# Computed interface of a 64-residue minibinder on 7,8-dihydroneopterin aldolase

## The covered surface

The target is 7,8-dihydroneopterin aldolase from Hyphomicrobiales, an enzyme of folate biosynthesis. The minibinder covers a patch built from a short helix, two strand segments and a proline-rich loop. This surface mixes histidines, an exposed phenylalanine, a few charged side chains and open backbone. All structures and binding effects described here are model predictions, not laboratory observations.

Target sequence: MSLPSKVIIEQLELHAYHGWHKHEKEFGQPFTVDIEFDVDIAIEAASDLLQDALDYDAIVTTVRRLFVESRYKLVEAAAATLARGLLEQFPRVDAVHLRIRKLKPPIPERIGAVGVDLRLTRDQL

Starting binder sequence: RRVEEVLEELVEEYSRKYPGWTINAYYNRYEDKYYIILYMFYYDEDGDYEYDFYGVKLDREEDR

In the starting model, three binder strands met the target. On strand 1, Y26 lay against target H15, Q29, P30 and K104, while N28 hydrogen-bonded to target H15. On strand 2, Y35 and I37 covered target F27, Y39 reached target P106 and I107, and F41 touched target H21. On strand 3, Y51 and F53 gripped target H23, and K57 lay against target F27. Y30, in a loop, hydrogen-bonded to the backbone of target E13.

## The proline loop and the first strand

The first mutant carried Y39R, on strand 2 of the binder. Its predicted binding outlook was neutral, and the parent sequence was retained. The Y39 side chain had touched target P106 and hydrogen-bonded to the backbone of target I107. R39 still touched P106 but hydrogen-bonded to the backbone of target K104 instead. Trading one backbone hydrogen bond for another may explain the even result.

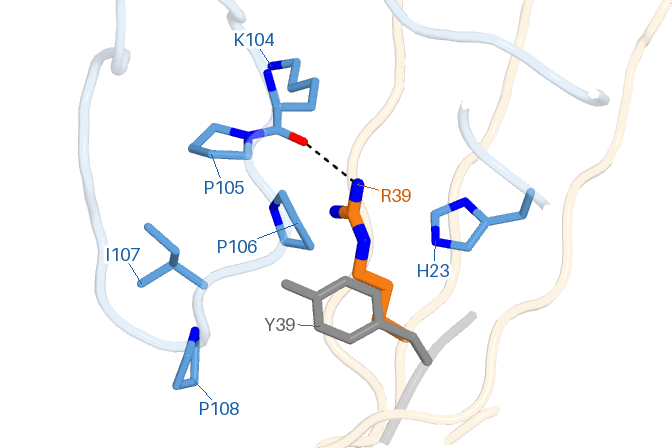
Close-up of Y39R with target residues H23, K104, P105, P106, I107 and P108; the old side chain is gray, the new one orange and the target's residues blue. These views use one predicted model apiece and draw its polar contacts as dashes; the text follows the consensus of the predictions, so the two can differ.

The next mutant combined Y26W on strand 1 with Y30W in the loop. The predicted outcome for engagement of the target was an improvement, and this double mutant became the parent sequence. W26 kept its contacts with target H15, Q29, P30 and K104, added target F27, and exchanged a hydrogen bond to the backbone of target G28 for one to H15. W30 gave up its hydrogen bond to the backbone of target E13 but lay against E13, L14 and H15. The larger aromatic side chains probably covered more of the target, although the pair does not show which substitution mattered.

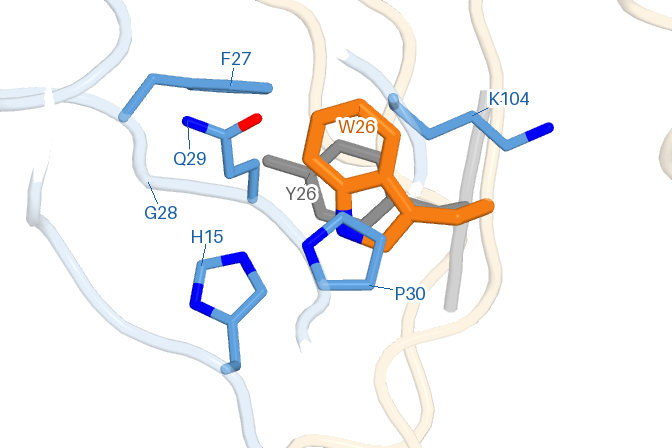
Close-up of Y26W with target residues H15, F27, G28, Q29, P30 and K104.

## Strand 3 against the target helix

A25E on strand 1 was then paired with F53M on strand 3. With both substitutions, the binder was predicted to hold the target much less firmly, so the parent sequence stood. A25 had only grazed target K104, whereas F53 had rested on target K22 and H23. The model gave no reliable placement for the mutant, so contacts cannot explain the loss or divide it between the two substitutions.

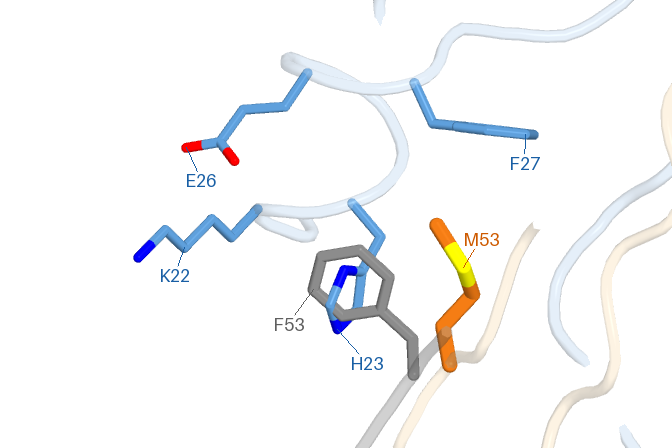
Close-up of F53M with target residues K22, H23, E26 and F27.

Another mutant joined F53I to K57Q, both on strand 3. Its binding outlook was predicted to be negative, and it was not carried forward. I53 kept contact with target H23 but lost K22, while Q57 nearly lost the contact K57 had made with target F27. Elsewhere, W26 also came away from F27. Reduced side-chain coverage of the helix is a plausible cause, but the two substitutions cannot be separated.

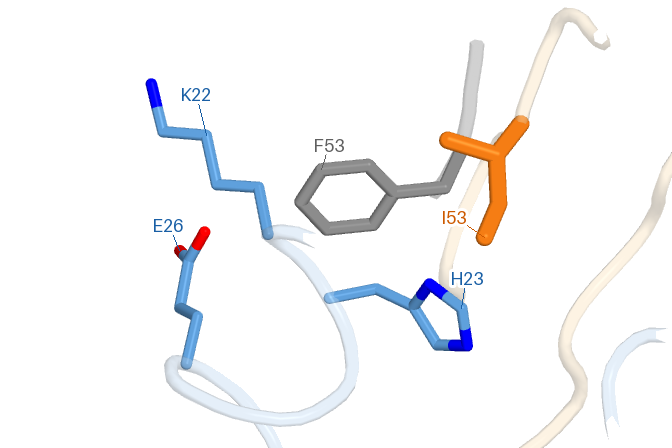
Close-up of F53I with target residues K22, H23 and E26.

F53L tested position 53 alone. The outcome for engagement of the target was a predicted loss, and the parent sequence stayed in place. L53 touched target H23 but not K22, and binder Y51 lost its hydrogen bond to H23. N24 gained hydrogen bonds to the backbones of target K104 and P105, evidently without making up the difference. Leucine has no aromatic ring, which may be what this position missed.

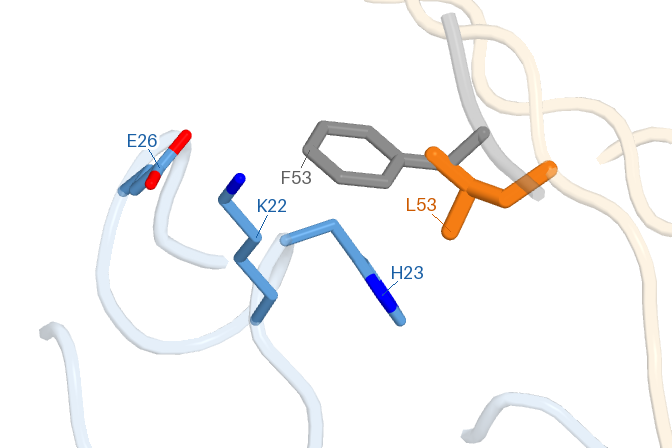
Close-up of F53L with target residues K22, H23 and E26.

G55F placed a large side chain further along strand 3. With this substitution, the binder was predicted to hold the target just as firmly, and the parent sequence was kept. G55 had scarcely reached target F27; F55 lay directly against it. However, W26, Y35 and I37 all lost their own contacts with F27. The new ring may simply have replaced coverage that those residues already supplied.

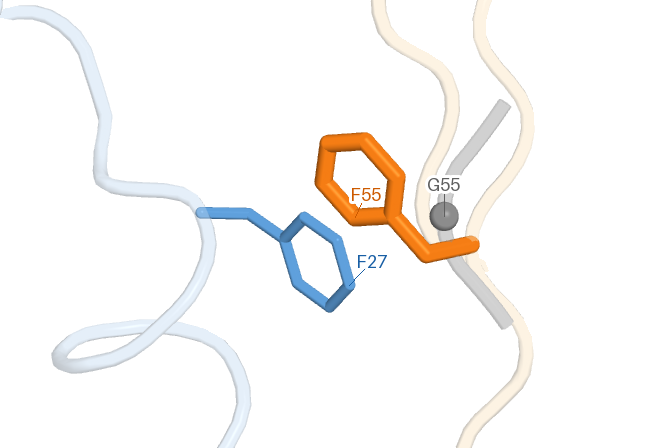
Close-up of G55F with target residue F27.

## Aromatic side chains around the histidines

W30Y in the loop was combined with Y51F on strand 3. The binding outlook was predicted to be neutral, leaving the parent sequence unchanged. Y30 left target E13, L14 and H15 to contact and hydrogen-bond with target R64. F51 stayed against target H21 and H23 and added P106, but lost the hydrogen bond to H23. Both positions remained aromatic, which may be why the pair was tolerated.

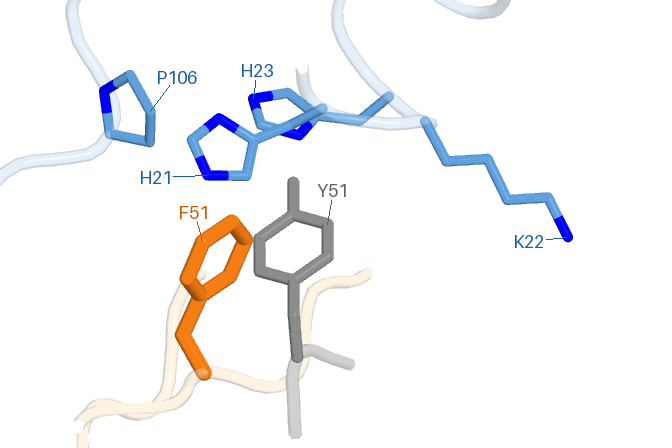
Close-up of Y51F with target residues H21, K22, H23 and P106.

W26F and Y39F were introduced together on strands 1 and 2. The outcome for engagement of the target was predicted to be a loss, and the pair was dropped. F26 kept target H15, Q29, P30 and K104 but lost contact with F27 and the hydrogen bond to H15. F39 gained contact with target H23 while losing the hydrogen bond to the backbone of I107. The smaller, nonpolar F26 may have contributed, but the pair does not isolate its effect.

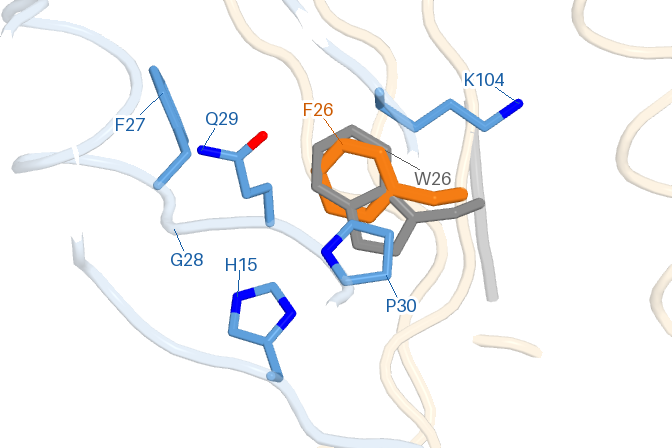
Close-up of W26F with target residues H15, F27, G28, Q29, P30 and K104.

F41Y changed a single residue on strand 2. With it, the binder was predicted to hold the target about as firmly as before, so the parent sequence remained. F41 had touched target H21; Y41 kept that contact and added hydrogen bonds to H21 and to the backbone of target P106. At the same time, W30 lost its contacts with target E13 and H15. These losses may have offset what the new hydroxyl group supplied.

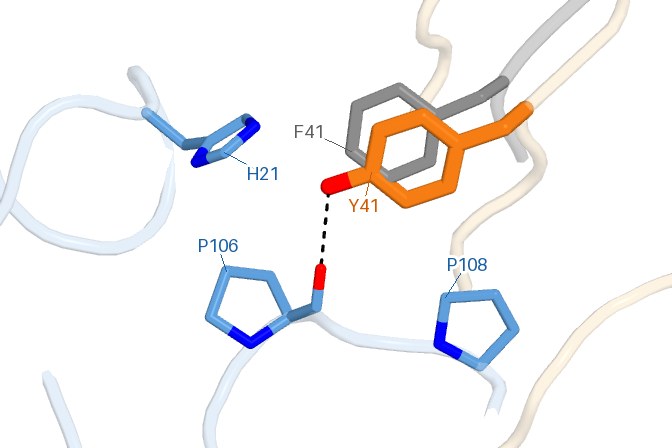
Close-up of F41Y with target residues H21, P106 and P108.

T22W on strand 1 was then tested alongside Y51F. The predicted binding outlook was neutral, and neither substitution was adopted. T22 had barely met target P108, whereas W22 lay against P108 and E109. F51 again gained contact with target P106 and lost the hydrogen bond to H23. The added tryptophan contact may have balanced that loss, though the combination cannot confirm it.

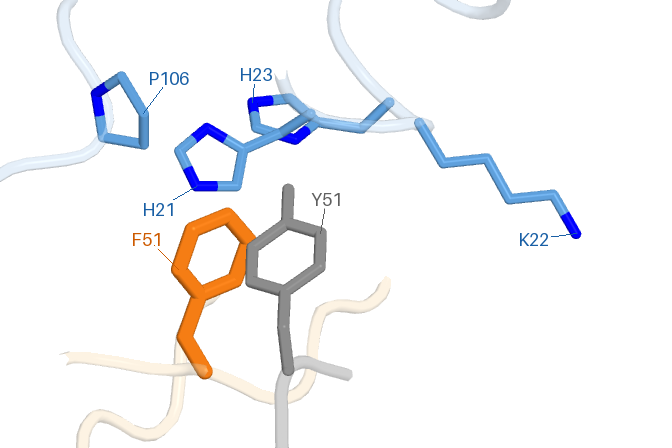
Close-up of Y51F, as tested alongside T22W, with target residues H21, K22, H23 and P106.

F53Y returned to the middle of strand 3. The outcome for engagement of the target was a predicted improvement, and F53Y entered the parent sequence. Y53 preserved the contacts with target K22 and H23, added F27, and hydrogen-bonded to target E26. The backbone of A25 also gained a hydrogen bond to target K104, although W26 lost contact with F27. Tyrosine probably suited this site by keeping the aromatic ring while adding a polar group near E26.

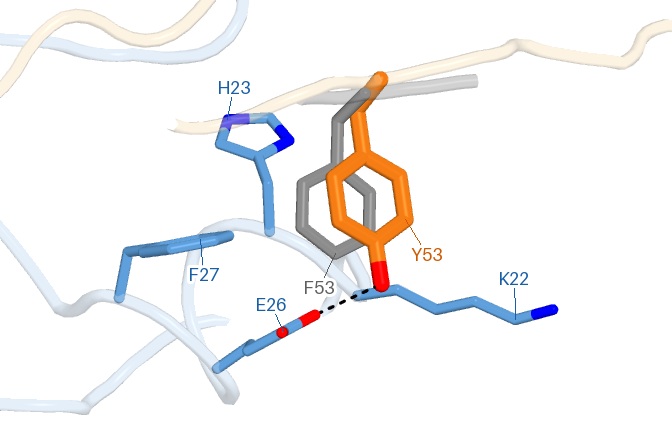
Close-up of F53Y with target residues K22, H23, E26 and F27.

## The centre of strand 2 and its neighbours

One mutant paired W30L in the loop with Y35R on strand 2. With both changes, the binder was predicted to hold the target far less firmly, and the parent sequence was retained. W30 had covered target E13, L14 and H15, but L30 made no steady contact. Y35 had lain against target H15 and F27; R35 instead hydrogen-bonded to H15, Y17 and the backbone of F27. Those hydrogen bonds apparently did not repay the loss of two aromatic side chains, whose separate costs remain unknown.

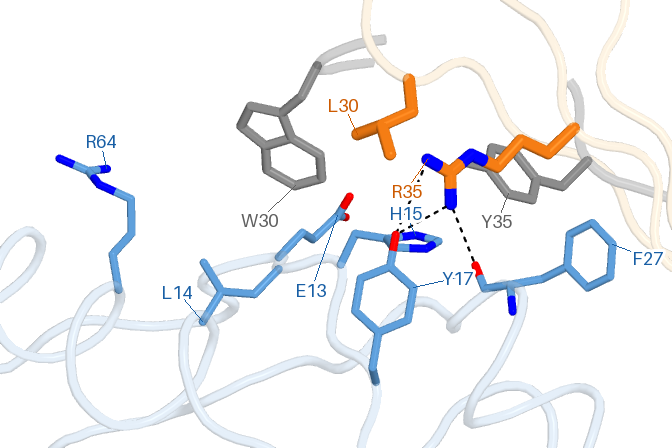
Close-up of Y35R and W30L with target residues E13, L14, H15, Y17, F27 and R64.

Y35R appeared again, this time with N28R on strand 1. The binding outlook was predicted to be strongly negative, and the mutant was set aside. R28 kept contact with target H15 and hydrogen-bonded to target Y17, but R35 hardly met F27. The whole binder shifted, and W26 lost its hydrogen bond to H15. Two added positive charges and the missing ring at position 35 may have suited this surface poorly, with the shares of the two substitutions unresolved.

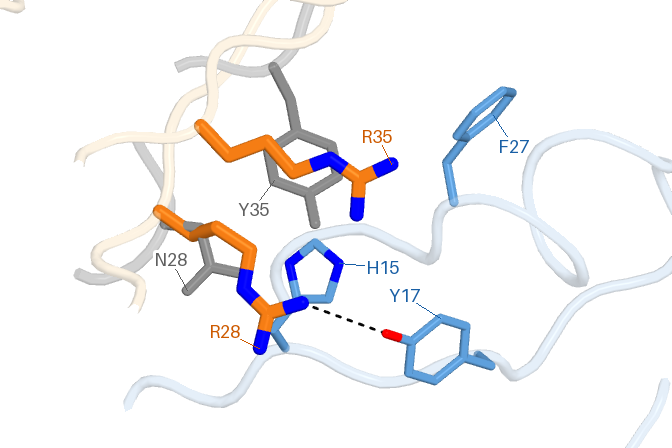
Close-up of N28R and Y35R with target residues H15, Y17 and F27.

Y35E was next combined with Y53D on strand 3. The outcome for engagement of the target was predicted to be a large loss, so the parent sequence stood. E35 kept target F27 but lost H15. D53 hydrogen-bonded to the side chain and backbone of target H23, yet gave up K22, F27 and the hydrogen bond to E26. Replacing two aromatic residues with small or charged acids probably removed useful coverage, though the pair cannot apportion the damage.

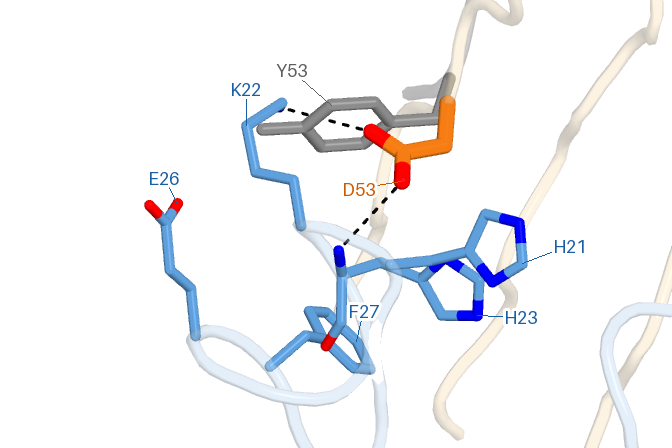
Close-up of Y53D with target residues H21, K22, H23, E26 and F27.

W26G on strand 1 was joined to G55M on strand 3. With these substitutions, the binder was predicted to hold the target much less firmly, and neither was kept. W26 had contacted target H15, G28, Q29, P30 and K104, while G55 had only skirted F27. The mutant had no dependable modelled placement, so its contacts are uninformative. Removing the tryptophan side chain is a likely contributor, but G55M was not tested separately.

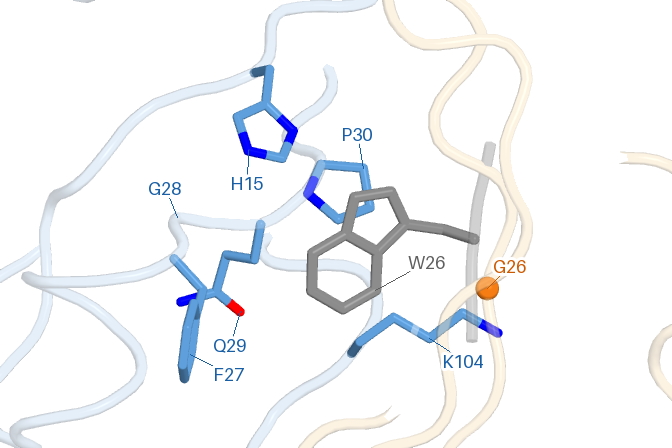
Close-up of W26G with target residues H15, F27, G28, Q29, P30 and K104.

## The loop side and the strand edges

I23L on strand 1 was combined with Y39L on strand 2. The binding outlook was predicted to be positive, and both substitutions joined the parent sequence. Neither I23 nor L23 made steady target contact. L39 kept target H23 and P106 but lost the hydrogen bond to the backbone of I107, while N24 gained hydrogen bonds to the backbones of target K104 and P105. A compact nonpolar side chain seems adequate beside P106, although the gain cannot be assigned to either leucine.

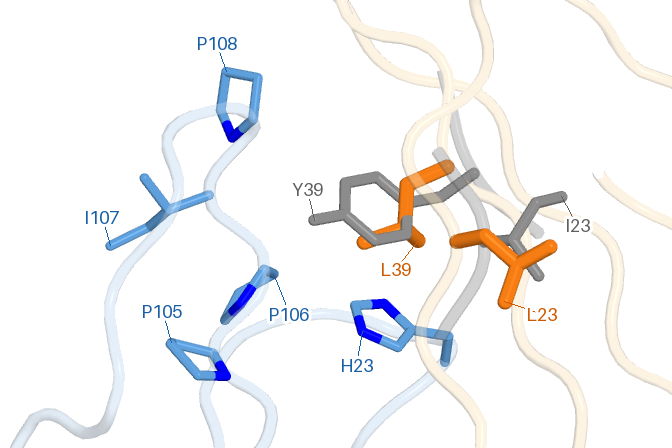
Close-up of Y39L and I23L with target residues H23, P105, P106, I107 and P108.

I37N on strand 2 was tested with K57I on strand 3. The outcome for engagement of the target was a large predicted loss, and the parent sequence was unchanged. N37 kept target F27 but lost H23, while I57 still touched F27. N24 also lost its hydrogen bonds to the backbones of K104 and P105. Polar asparagine may be a poor substitute for isoleucine against F27, but K57I could have contributed.

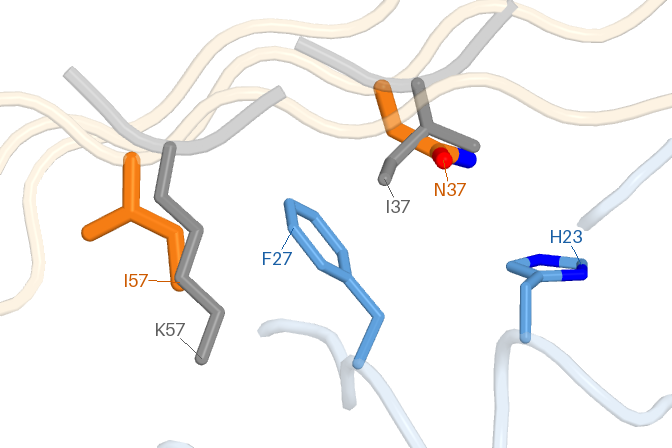
Close-up of I37N and K57I with target residues H23 and F27.

N28M altered strand 1 on its own. With this substitution, the binder was predicted to hold the target far less firmly, and N28 was retained. M28 kept target H15 and added F27, yet the binder moved as a whole. N24 exchanged its hydrogen bonds to the backbones of K104 and P105 for one to the backbone of I107. The bulkier methionine may not have fitted without displacing the strand.

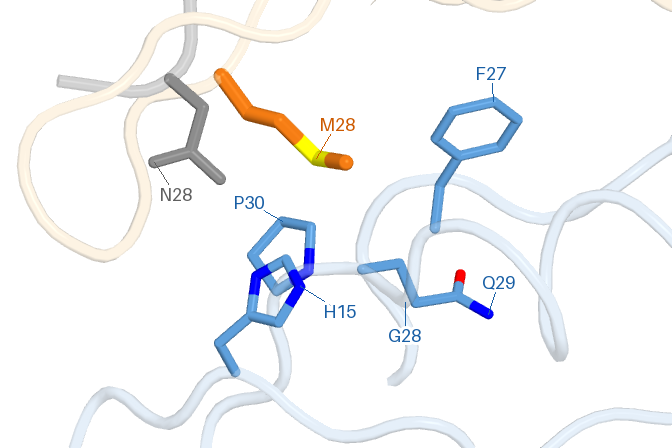
Close-up of N28M, with the old binder laid onto the new pose, and target residues H15, F27, G28, Q29 and P30.

T22W was also examined alone in the current parent sequence. Its predicted binding outlook was strongly negative, and T22 stayed. T22 had touched target P108; W22 reached P106, I107 and P108 and hydrogen-bonded to the backbone of I107. F41 lost its contact with P106, but the listed contacts do not account for so large a decline.

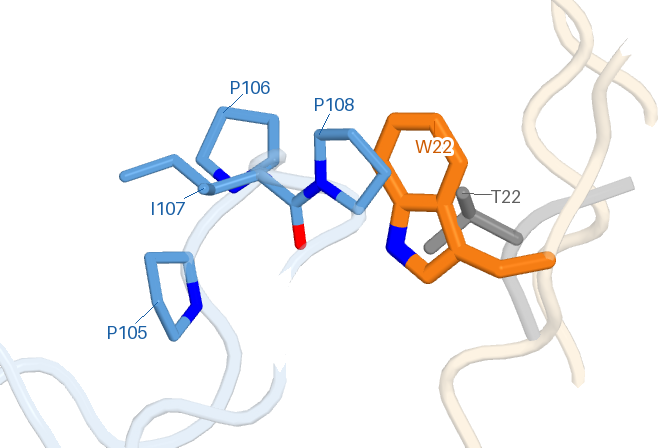
Close-up of T22W with target residues P105, P106, I107 and P108.

## The final interface

The best design was the parent sequence that emerged from I23L plus Y39L. It also carried Y26W, Y30W and F53Y, and was predicted to bind far better than the starting binder.

Final binder sequence: RRVEEVLEELVEEYSRKYPGWTLNAWYNRWEDKYYIILLMFYYDEDGDYEYDYYGVKLDREEDR

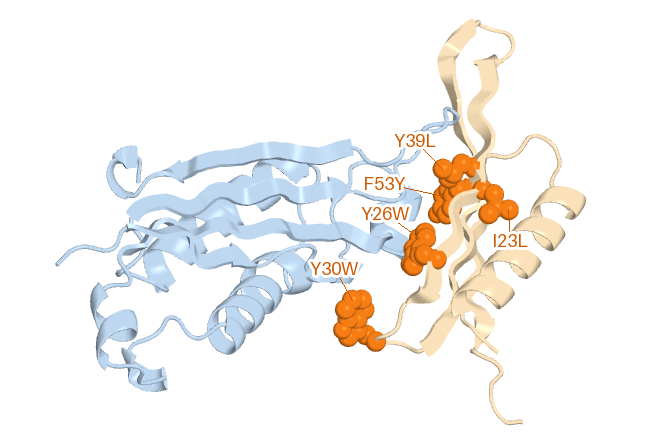
The whole final complex, with the target pale blue, the binder pale orange and the side chains that differ from the start shown as orange spheres.

## What this target wants from a binder

The predictions favor broad aromatic coverage of the histidines and F27 on the target, supported by a few well-placed polar contacts. Position 53 gives the clearest lesson: tyrosine surpassed phenylalanine, and leucine alone was worse. Tryptophan is favored at 26 and an aromatic residue at 30, while tyrosine at 35 appears important; the evidence at these three positions comes from paired substitutions. Isoleucine at 37 and lysine at 57 also merit keeping, with the same reservation.

Asparagine is favored at 28, where methionine alone brought a large predicted loss. Position 39 is more adaptable: arginine was neutral, and leucine belonged to an improved pair. Position 51 accepted phenylalanine in two neutral pairs, and position 41 accepted tyrosine alone. The predictions advise against charged replacements at 35, loss of the aromatic ring at 53, and tryptophan at 22 in the final sequence. They also caution that extra contacts or hydrogen bonds do not guarantee firmer predicted binding when neighbouring contacts are lost or the binder shifts.